Biochemist: What are the two proteins, and how does the starting design sit?

Structural biologist: The target is a core-binding (CB) domain-containing protein from Actinomycetes, possibly just one domain of it, and the binder is a nanobody.

Target sequence: MSRDDVAAAQGALLRAVLAGADVPPGFDPEVVRVEAAALLGKRRRIVRDIDPETADALGDRFAELFAEYARGNPRRSGSRFREDAAAFAEWAVEHGHLPRARRRWWRKER

Starting design: DVQLVESGGGVVQPGGSLRLSCVASGYPVFFLIVGWYRQAPGKEREKVAHIYPTGLIEYADSAKGRFTISRDESKNTVYLQMNSLRPEDTAAYYCRAIELFSLDDYWGQGTLVTVSS

Computed backbone of the complex, before any changes:
């Protein structure tokens, strides 16, 4: 897959992530989309690094499901990425993408 | 919730300088699009400058070469340095922030800049 093919696929995913919201007036829609894409990618990579088992369990669906989670769960001030990884895992359990037993074991030890 | 508080406005003579500050609380400024807007009496609010999370900066044509937007993450603050001020720069200046994933849009209360002799 060429760099152009990868960029096109990432662009399509990010348009889907942002499809339900208008870009606020006074901002360049293309720049906002690129910035949103970069931030989503960074956030996803950090979550994968913190909890690779959840990412691996979701396989090819990880990127799409994380984008869905992130759209409804924006980063908040003072939150840590470890909390974000835990919230994503719980979100995935609540939405039927992961078994609950894995979540309970990990959360109780931390 | 993001809260924005502007400061640094005042009265200056033409050719003078001012530095506006926008202190953000409730969210790290590094994850926000932050911009300065201004509204002169009887006119529509207009963009002055934006700084994006990746560090990309945009200026309105009226600001290029005279104004500089910058960000200090340790103070969670965005600045607008305004040099070579002109009477037409007289306006209320507003800080605006947008969180990209929620698209929540936040405005400060504004700070007044008056450029007159």
């Amino acid at each position: 897959m060429s760099r152009d093919d990868v960029a096109a696929a990432q662009g399509a995913l990010l348009r889907a992530v942002l499809a339900g919201a208008d870009v606020p007036p006074g901002f360049d829609p293309e720049v906002v989309r690129v910035e949103a894409a970069a931030l989503l990618g960074k956030r996803r990579r950090i979550v994968r690094d913190i909890d690779p088992e959840t990412a691996d369990a979701l396989g090819d669906r990880f990127a799409e499901l994380f984008a869905e989670y992130a759209r409804g769960n924006p980063r908040r001030s003072g939150s840590r990425f470890r909390e974000d990884a835990a919230a994503f895992a719980e979100w995935a359990v609540e939405h039927g993408h992961l078994p609950r037993a894995r979540r309970r074991w990990w959360r109780k030890e931390r | 919730d993001v809260q924005l508080v502007e400061s640094g406005g005042g009265v200056v003579q033409p050719g003078g300088s001012l530095r506006l500050s926008c202190v953000a609380s409730g969210y790290p400024v590094f994850f926000l699009i932050v911009g300065w807007y201004r509204q002169a009496p009887g006119k529509e609010r207009e963009k002055v400058a934006h700084i994006y999370p990746t560090g990309l900066i945009e200026y309105a044509d009226s600001a290029k070469g005279r104004f500089t937007i910058s960000r200090d993450e340790s103070k969670n603050t965005v600045y607008l340095q305004m040099n070579s001020l002109r009477p037409e720069d007289t306006a209320a200046y507003y800080c605006r922030a947008i969180e990209l994933f929620s698209l929540d849009d936040y405005w400060g209360q504004g700070t007044l800049v008056t450029v007159s002799s």

Numbering runs sequentially along each chain. All structures and outcomes here are computed rather than measured, with each effect reflecting how favorably a prediction rates the interface.

The binder's I33, H50, Y52, R96 and I98 gather around the target's F27, a loop residue. The binder's F31, T54, L100 and F101 meet a target helix that carries E35, A36, L39 and L40. In CDR1, G26 and Y27 lie against a second target loop, R75 to S77.

Biochemist: What does Y52->F do in the binder's CDR2?

Structural biologist: The tyrosine rests against the target's F27, V31 and E35. With phenylalanine, the variant ranks far worse and has no reliable pose. Only a hydroxyl is removed, so a polar group may be useful near the acidic E35, although the tyrosine shows no hydrogen bond to the target.

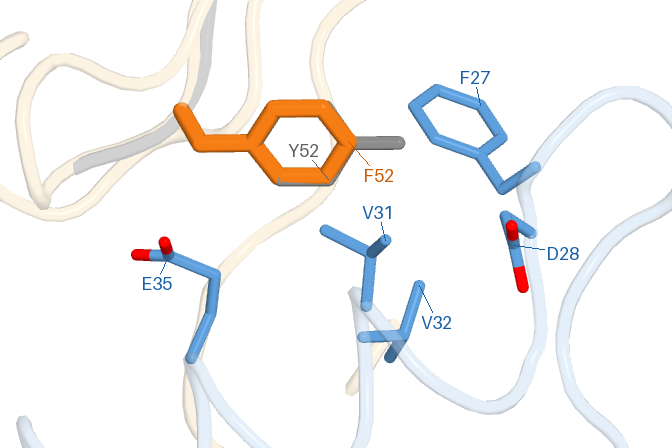
Y52->F overlaid on the earlier pose near the target's F27, V31 and E35, with the old side chain gray, the new one orange and target residues blue. Only one of the repeated predictions is pictured each time, with dashes for its possible hydrogen bonds; some don't hold up in repeat predictions, and the text doesn't count them.

Biochemist: And I57->L, in the same binder loop?

Structural biologist: I57 has no consistent contact with the target. Predicted binding is weaker, and the pose becomes uncertain. The contacts don't explain why.

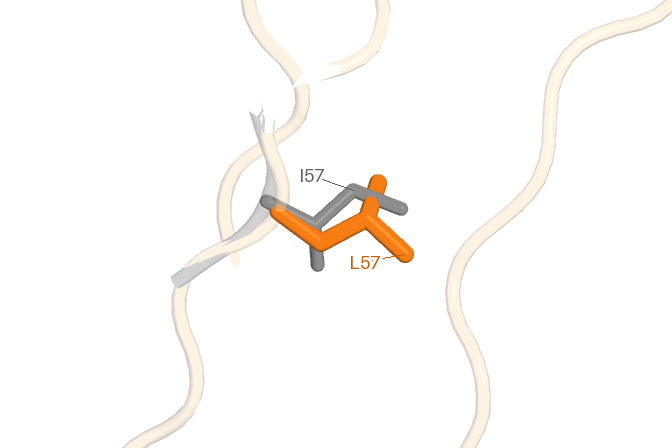
I57->L overlaid on the earlier pose, with no target residue close enough to draw.

Biochemist: How does the binder fare with Y52->K?

Structural biologist: This replaces the ring lying on the target's F27, V31 and E35. The variant ranks far worse, with no dependable placement. Lysine might in principle pair with E35, but a flexible charged chain probably substitutes poorly for a flat packing surface.

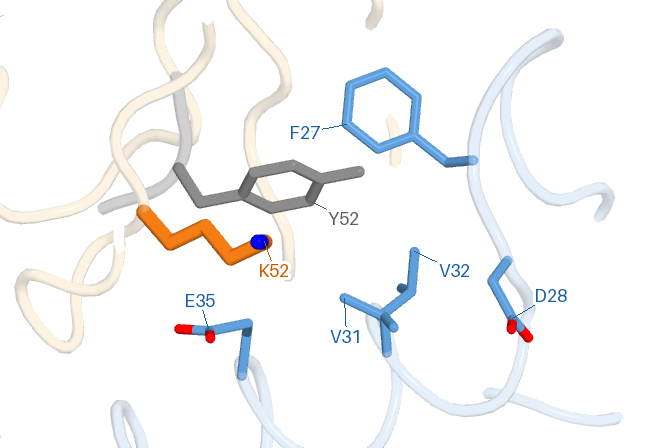
Y52->K with the target's F27, V31 and E35.

Biochemist: What about Y52->W?

Structural biologist: The same tyrosine, against the target's F27, V31 and E35, becomes a larger aromatic. Predicted binding is weaker, though it falls less than with phenylalanine or lysine. The pose is unresolved, so I can only suggest that tryptophan keeps some polar, aromatic character but is too bulky.

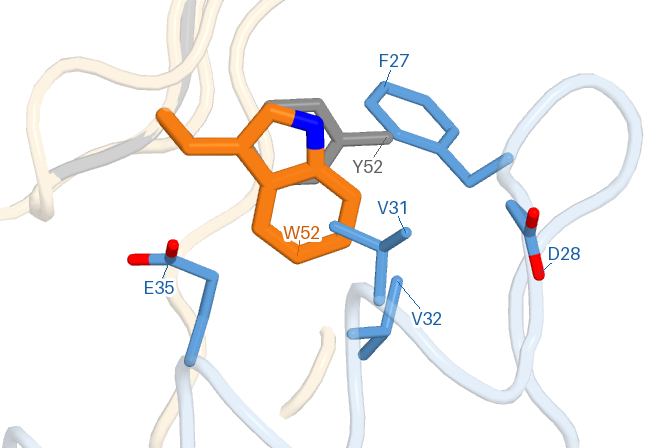
Y52->W overlaid on the earlier pose beside the target's F27, V31 and E35.

Biochemist: What happens with Y27->T/D105->W in the binder?

Structural biologist: Y27 in CDR1 lies along the target's R75, R76 and S77, while D105 in CDR3 only grazes the target's P24. The pair ranks worse and leaves the pose in doubt. One swap removes packing surface and the other adds bulk, and their effects can't be separated.

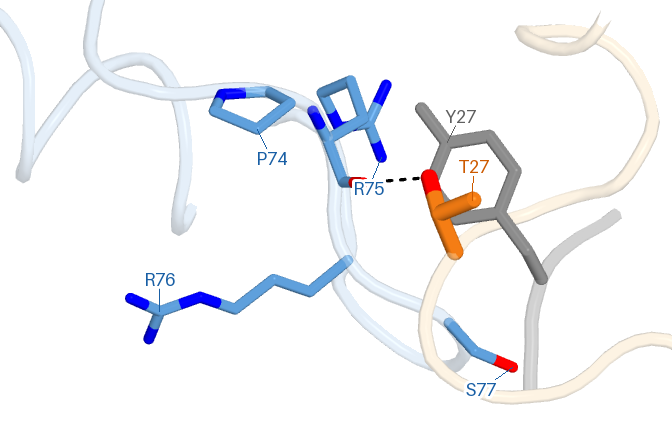
Y27->T beside the target's P74, R75, R76 and S77.

Biochemist: How about S102->F, in the binder's CDR3?

Structural biologist: The serine just brushes the target's P74. Phenylalanine makes predicted binding weaker, and no trustworthy pose emerges. There may be too little room for a ring, but no contacts establish that.

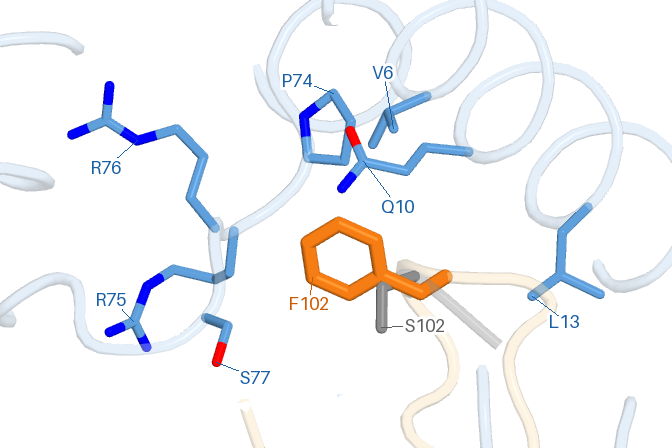
S102->F with target residues including L13 and P74 to S77.

Biochemist: And the binder swaps F30->Y/Y52->R?

Structural biologist: F30 in CDR1 hardly reaches the target's K42, whereas Y52 sits on the target's F27, V31 and E35. This variant ranks far worse, without a settled pose. Arginine could share lysine's difficulty in replacing the ring, though the swap at 30 may also contribute.

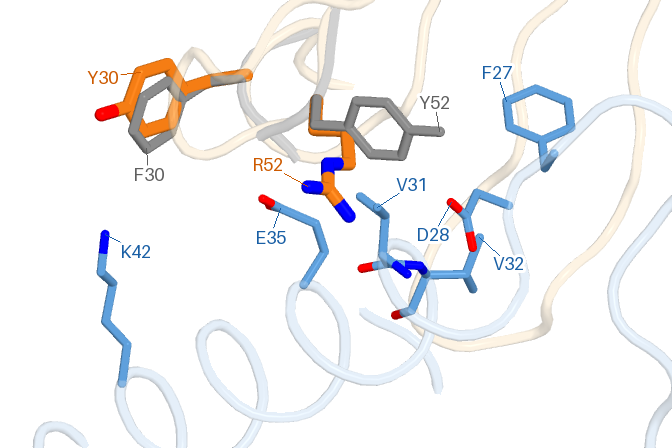
F30->Y/Y52->R overlaid on the earlier pose near the target's F27, V31, E35 and K42.

Biochemist: What does the binder's Y27->F do?

Structural biologist: That tyrosine lines the target loop from R75 to S77. Without its hydroxyl, predicted binding is weaker and the placement is unreliable. The tyrosine's contacts are all packing, so they offer no clear explanation.

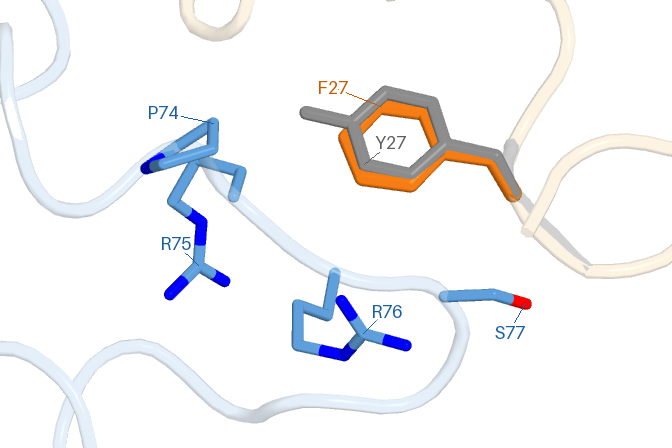
Y27->F overlaid on the earlier pose by the target's P74 to S77.

Biochemist: What comes of G26->F/R96->K in the binder?

Structural biologist: The backbone of G26, in CDR1, hydrogen-bonds to the target's S77. R96, at the base of CDR3, hydrogen-bonds to the backbone of the target's P25 and leans on the target's F27. Together the swaps rank far worse, with no convincing pose. Glycine allows backbone shapes that phenylalanine disfavors, and lysine lacks arginine's flat hydrogen-bonding head, so either could be responsible.

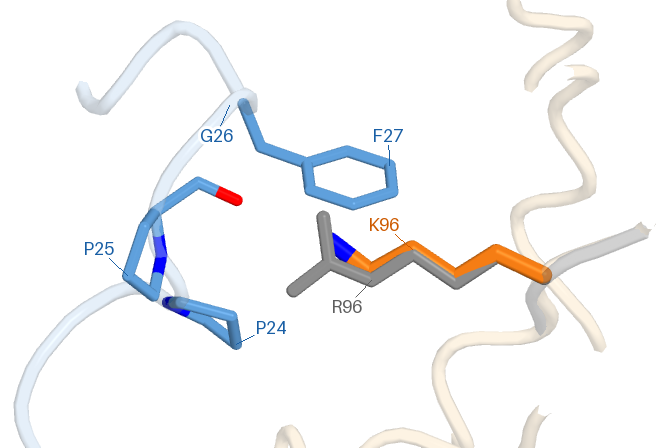
R96->K overlaid on the earlier pose beside the target's P24, P25, G26 and F27.

Biochemist: And the binder's Y52->F/E58->D?

Structural biologist: Y52 touches the target's F27, V31 and E35, and E58 makes only glancing contact with V31. The combination ranks worse, so the starting design remains the best design so far. The drop is smaller than for Y52->F alone, but with both poses uncertain I can't say why shortening the acid would soften it.

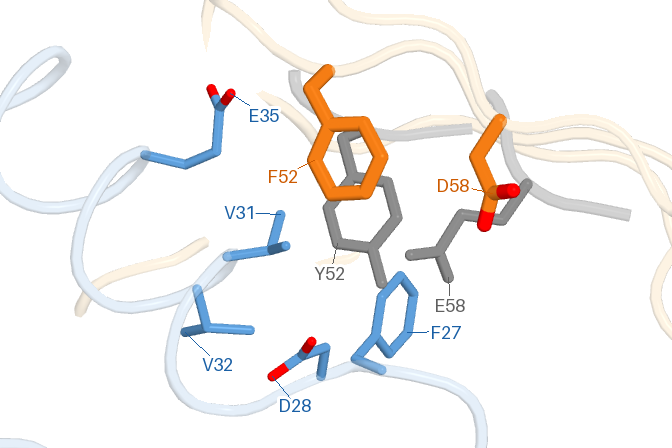
Y52->F/E58->D with the target's F27, V31 and E35.

Biochemist: How does I98->L fare in the binder's CDR3?

Structural biologist: The isoleucine nestles against the target's P24 and F27. With leucine the variant ranks better and becomes the best design so far. Leucine keeps both contacts, and the binder's D105 now packs against P24 too. Moving the branch point one carbon farther from the backbone probably gives a closer fit to these two nonpolar rings.

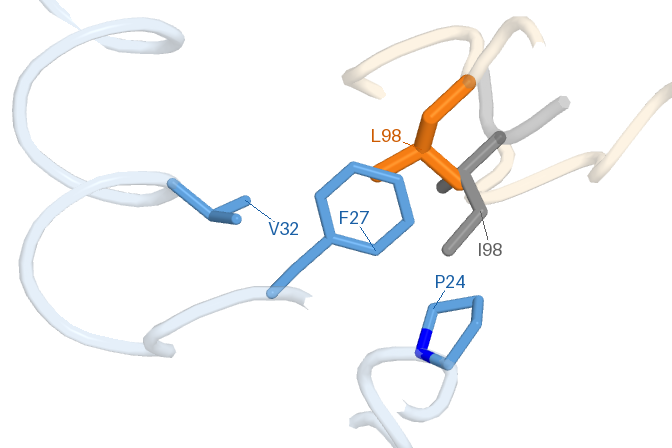
I98->L with the target's P24, F27 and V32.

Biochemist: On that background, what does R96->M do?

Structural biologist: The binder's arginine hydrogen-bonds to the backbone of the target's P25 and lies against the target's F27. Predicted binding is weaker with methionine, which keeps the packing but loses the bond. The binder's L103 and D105 also lose contact with the target's V23 and P24, respectively, although the binder's G26 gains a backbone hydrogen bond with the target's G78. I infer that arginine helps anchor CDR3 to the loop around P25.

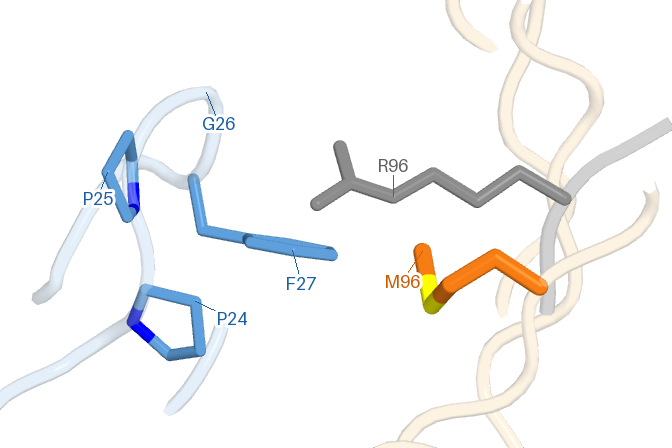
R96->M beside the target's P24, P25, G26 and F27.

Biochemist: What about Y52->K/L98->P in the binder?

Structural biologist: In the best design so far, Y52 contacts the target's V31 and E35, and L98 contacts the target's P24 and F27. The variant ranks far worse and cannot be placed reliably. Lysine at 52 is already costly alone. Proline may also distort CDR3, but its share is unknown.

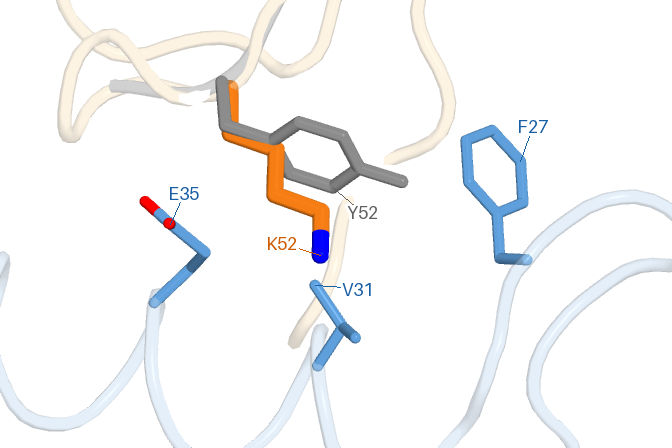
Y52->K overlaid on the earlier pose near the target's F27, V31 and E35.

Biochemist: And the binder's Y27->W?

Structural biologist: The tyrosine now rests on the target's S77 and G78. Predicted binding is about the same, and the swap isn't kept. Tryptophan lies against the target's P74, R75 and R76 instead, apparently trading one patch of the loop for another.

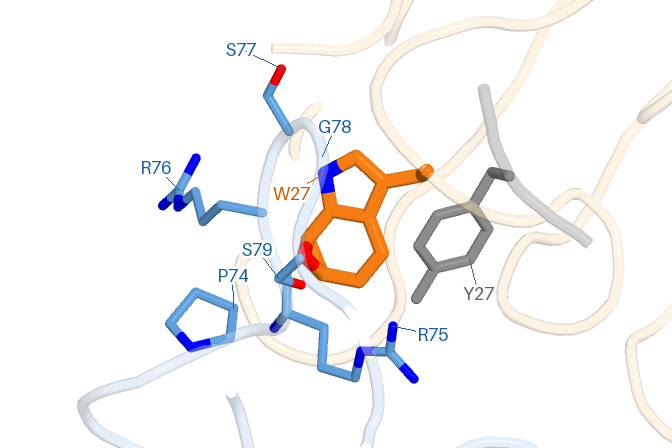
Y27->W along the target loop from P74 to S79.

Biochemist: What does Y52->H/L56->R do in the binder's CDR2?

Structural biologist: Y52 packs against the target's V31 and E35, while L56 only skims them. The ranking is essentially unchanged, so neither swap is carried forward. Histidine keeps the contact with E35, and arginine packs against V31. A compact ring with a polar group may be what position 52 needs, though the arginine could be compensating for a loss.

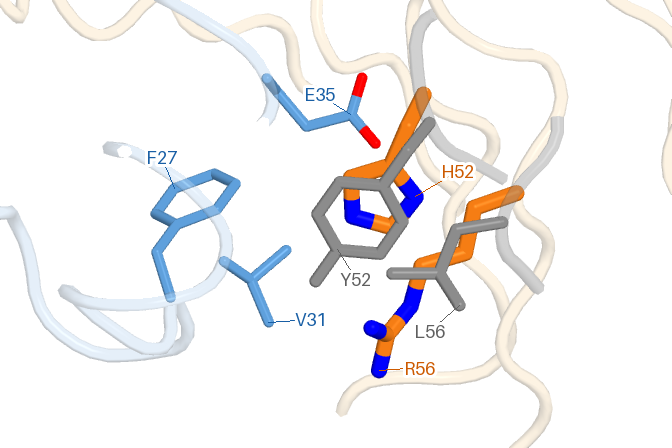
Y52->H/L56->R with the target's F27, V31 and E35.

Biochemist: How does the binder respond to Y27->L/F101->M?

Structural biologist: Y27 touches the target's S77 and G78, and F101 in CDR3 touches the target's A36, L39, L40 and P74. Predicted binding is stronger, making this the best design so far, with L98 retained.

Leucine packs against the target's P74 and R76, and its backbone hydrogen-bonds to S77. Methionine keeps A36 and L40 and reaches the target's helical A70 and R71. The binder's P28 gains contact with the target's R76 and S77, the binder's F31 trades the target's F81 for R75, and the binder's L103 leaves the target's A21. A flexible methionine may fit between the helical surfaces better than a rigid ring, but neither swap can be credited alone.

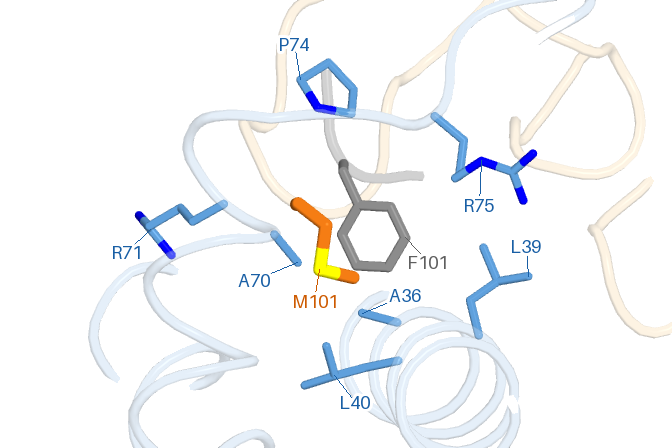
F101->M among the target's A36, L39, L40, A70, R71 and P74.

Biochemist: And P28->A, in the binder's CDR1?

Structural biologist: The proline lies against the target's R75, R76 and S77. Alanine ranks better and is kept. It packs against R75 and forms a backbone-to-backbone hydrogen bond with it. The binder's G26 gains a hydrogen bond to the target's R76, while the binder's L27 loses its bond to S77. Proline has no backbone NH to donate, so freeing that group plausibly helps the two loops pair up.

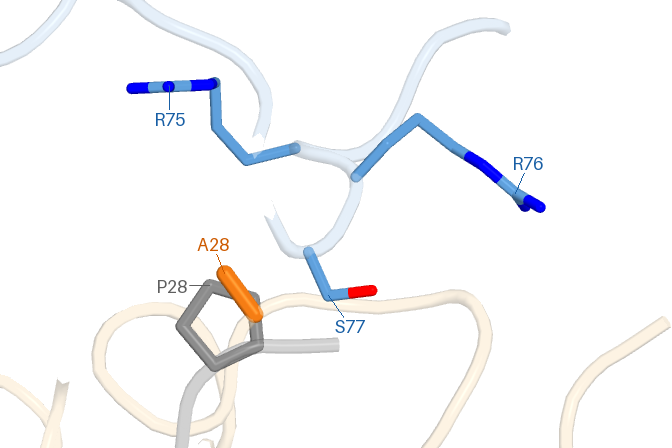
P28->A with the target's R75, R76 and S77.

Biochemist: Which design comes out best overall?

Structural biologist: The one carrying Y27->L/P28->A/I98->L/F101->M. It ranks far better than the start, and its interface is predicted with confidence.

Final design: DVQLVESGGGVVQPGGSLRLSCVASGLAVFFLIVGWYRQAPGKEREKVAHIYPTGLIEYADSAKGRFTISRDESKNTVYLQMNSLRPEDTAAYYCRALELMSLDDYWGQGTLVTVSS

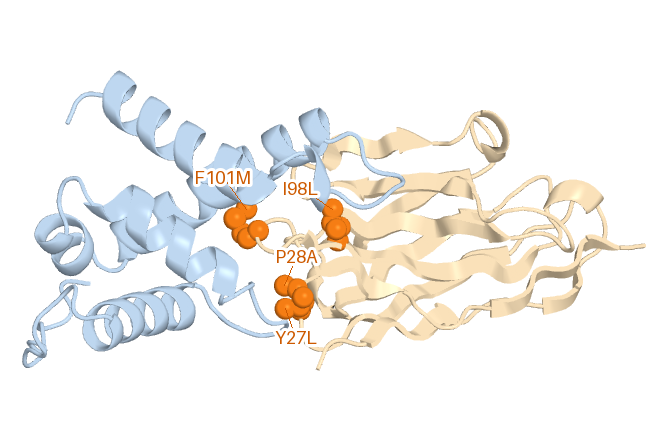
The whole final complex, with the target pale blue, the binder pale orange and side chains that differ from the start as orange spheres.

Biochemist: So what does this target want from a binder?

Structural biologist: Around the target's P24 and F27, the predictions favor close nonpolar packing, with leucine at binder position 98 alongside the binder's I33 and H50. They also favor arginine at 96, which adds a hydrogen bond to the target's P25 backbone.

Along the target helix bearing V31, E35 and A36, the preferred binder has a moderately sized polar ring at 52: tyrosine, or perhaps histidine when paired with R56. Its T54 hydrogen-bonds to E35, and its F31 and L100 cover the helix surface. Methionine at 101 reaches across to the target's A70 and R71, and is favored together with leucine at 27.

At the target's R75 to S77 loop, the predictions favor backbone hydrogen bonds from small binder residues, glycine at 26 and alanine rather than proline at 28.

In the binder, they argue against lysine, phenylalanine or tryptophan at 52, methionine at 96, phenylalanine at 27 or 102, and leucine at 57. Arginine at 52, phenylalanine at 26, lysine at 96 and proline at 98 are also suspect, though each appears only alongside another swap.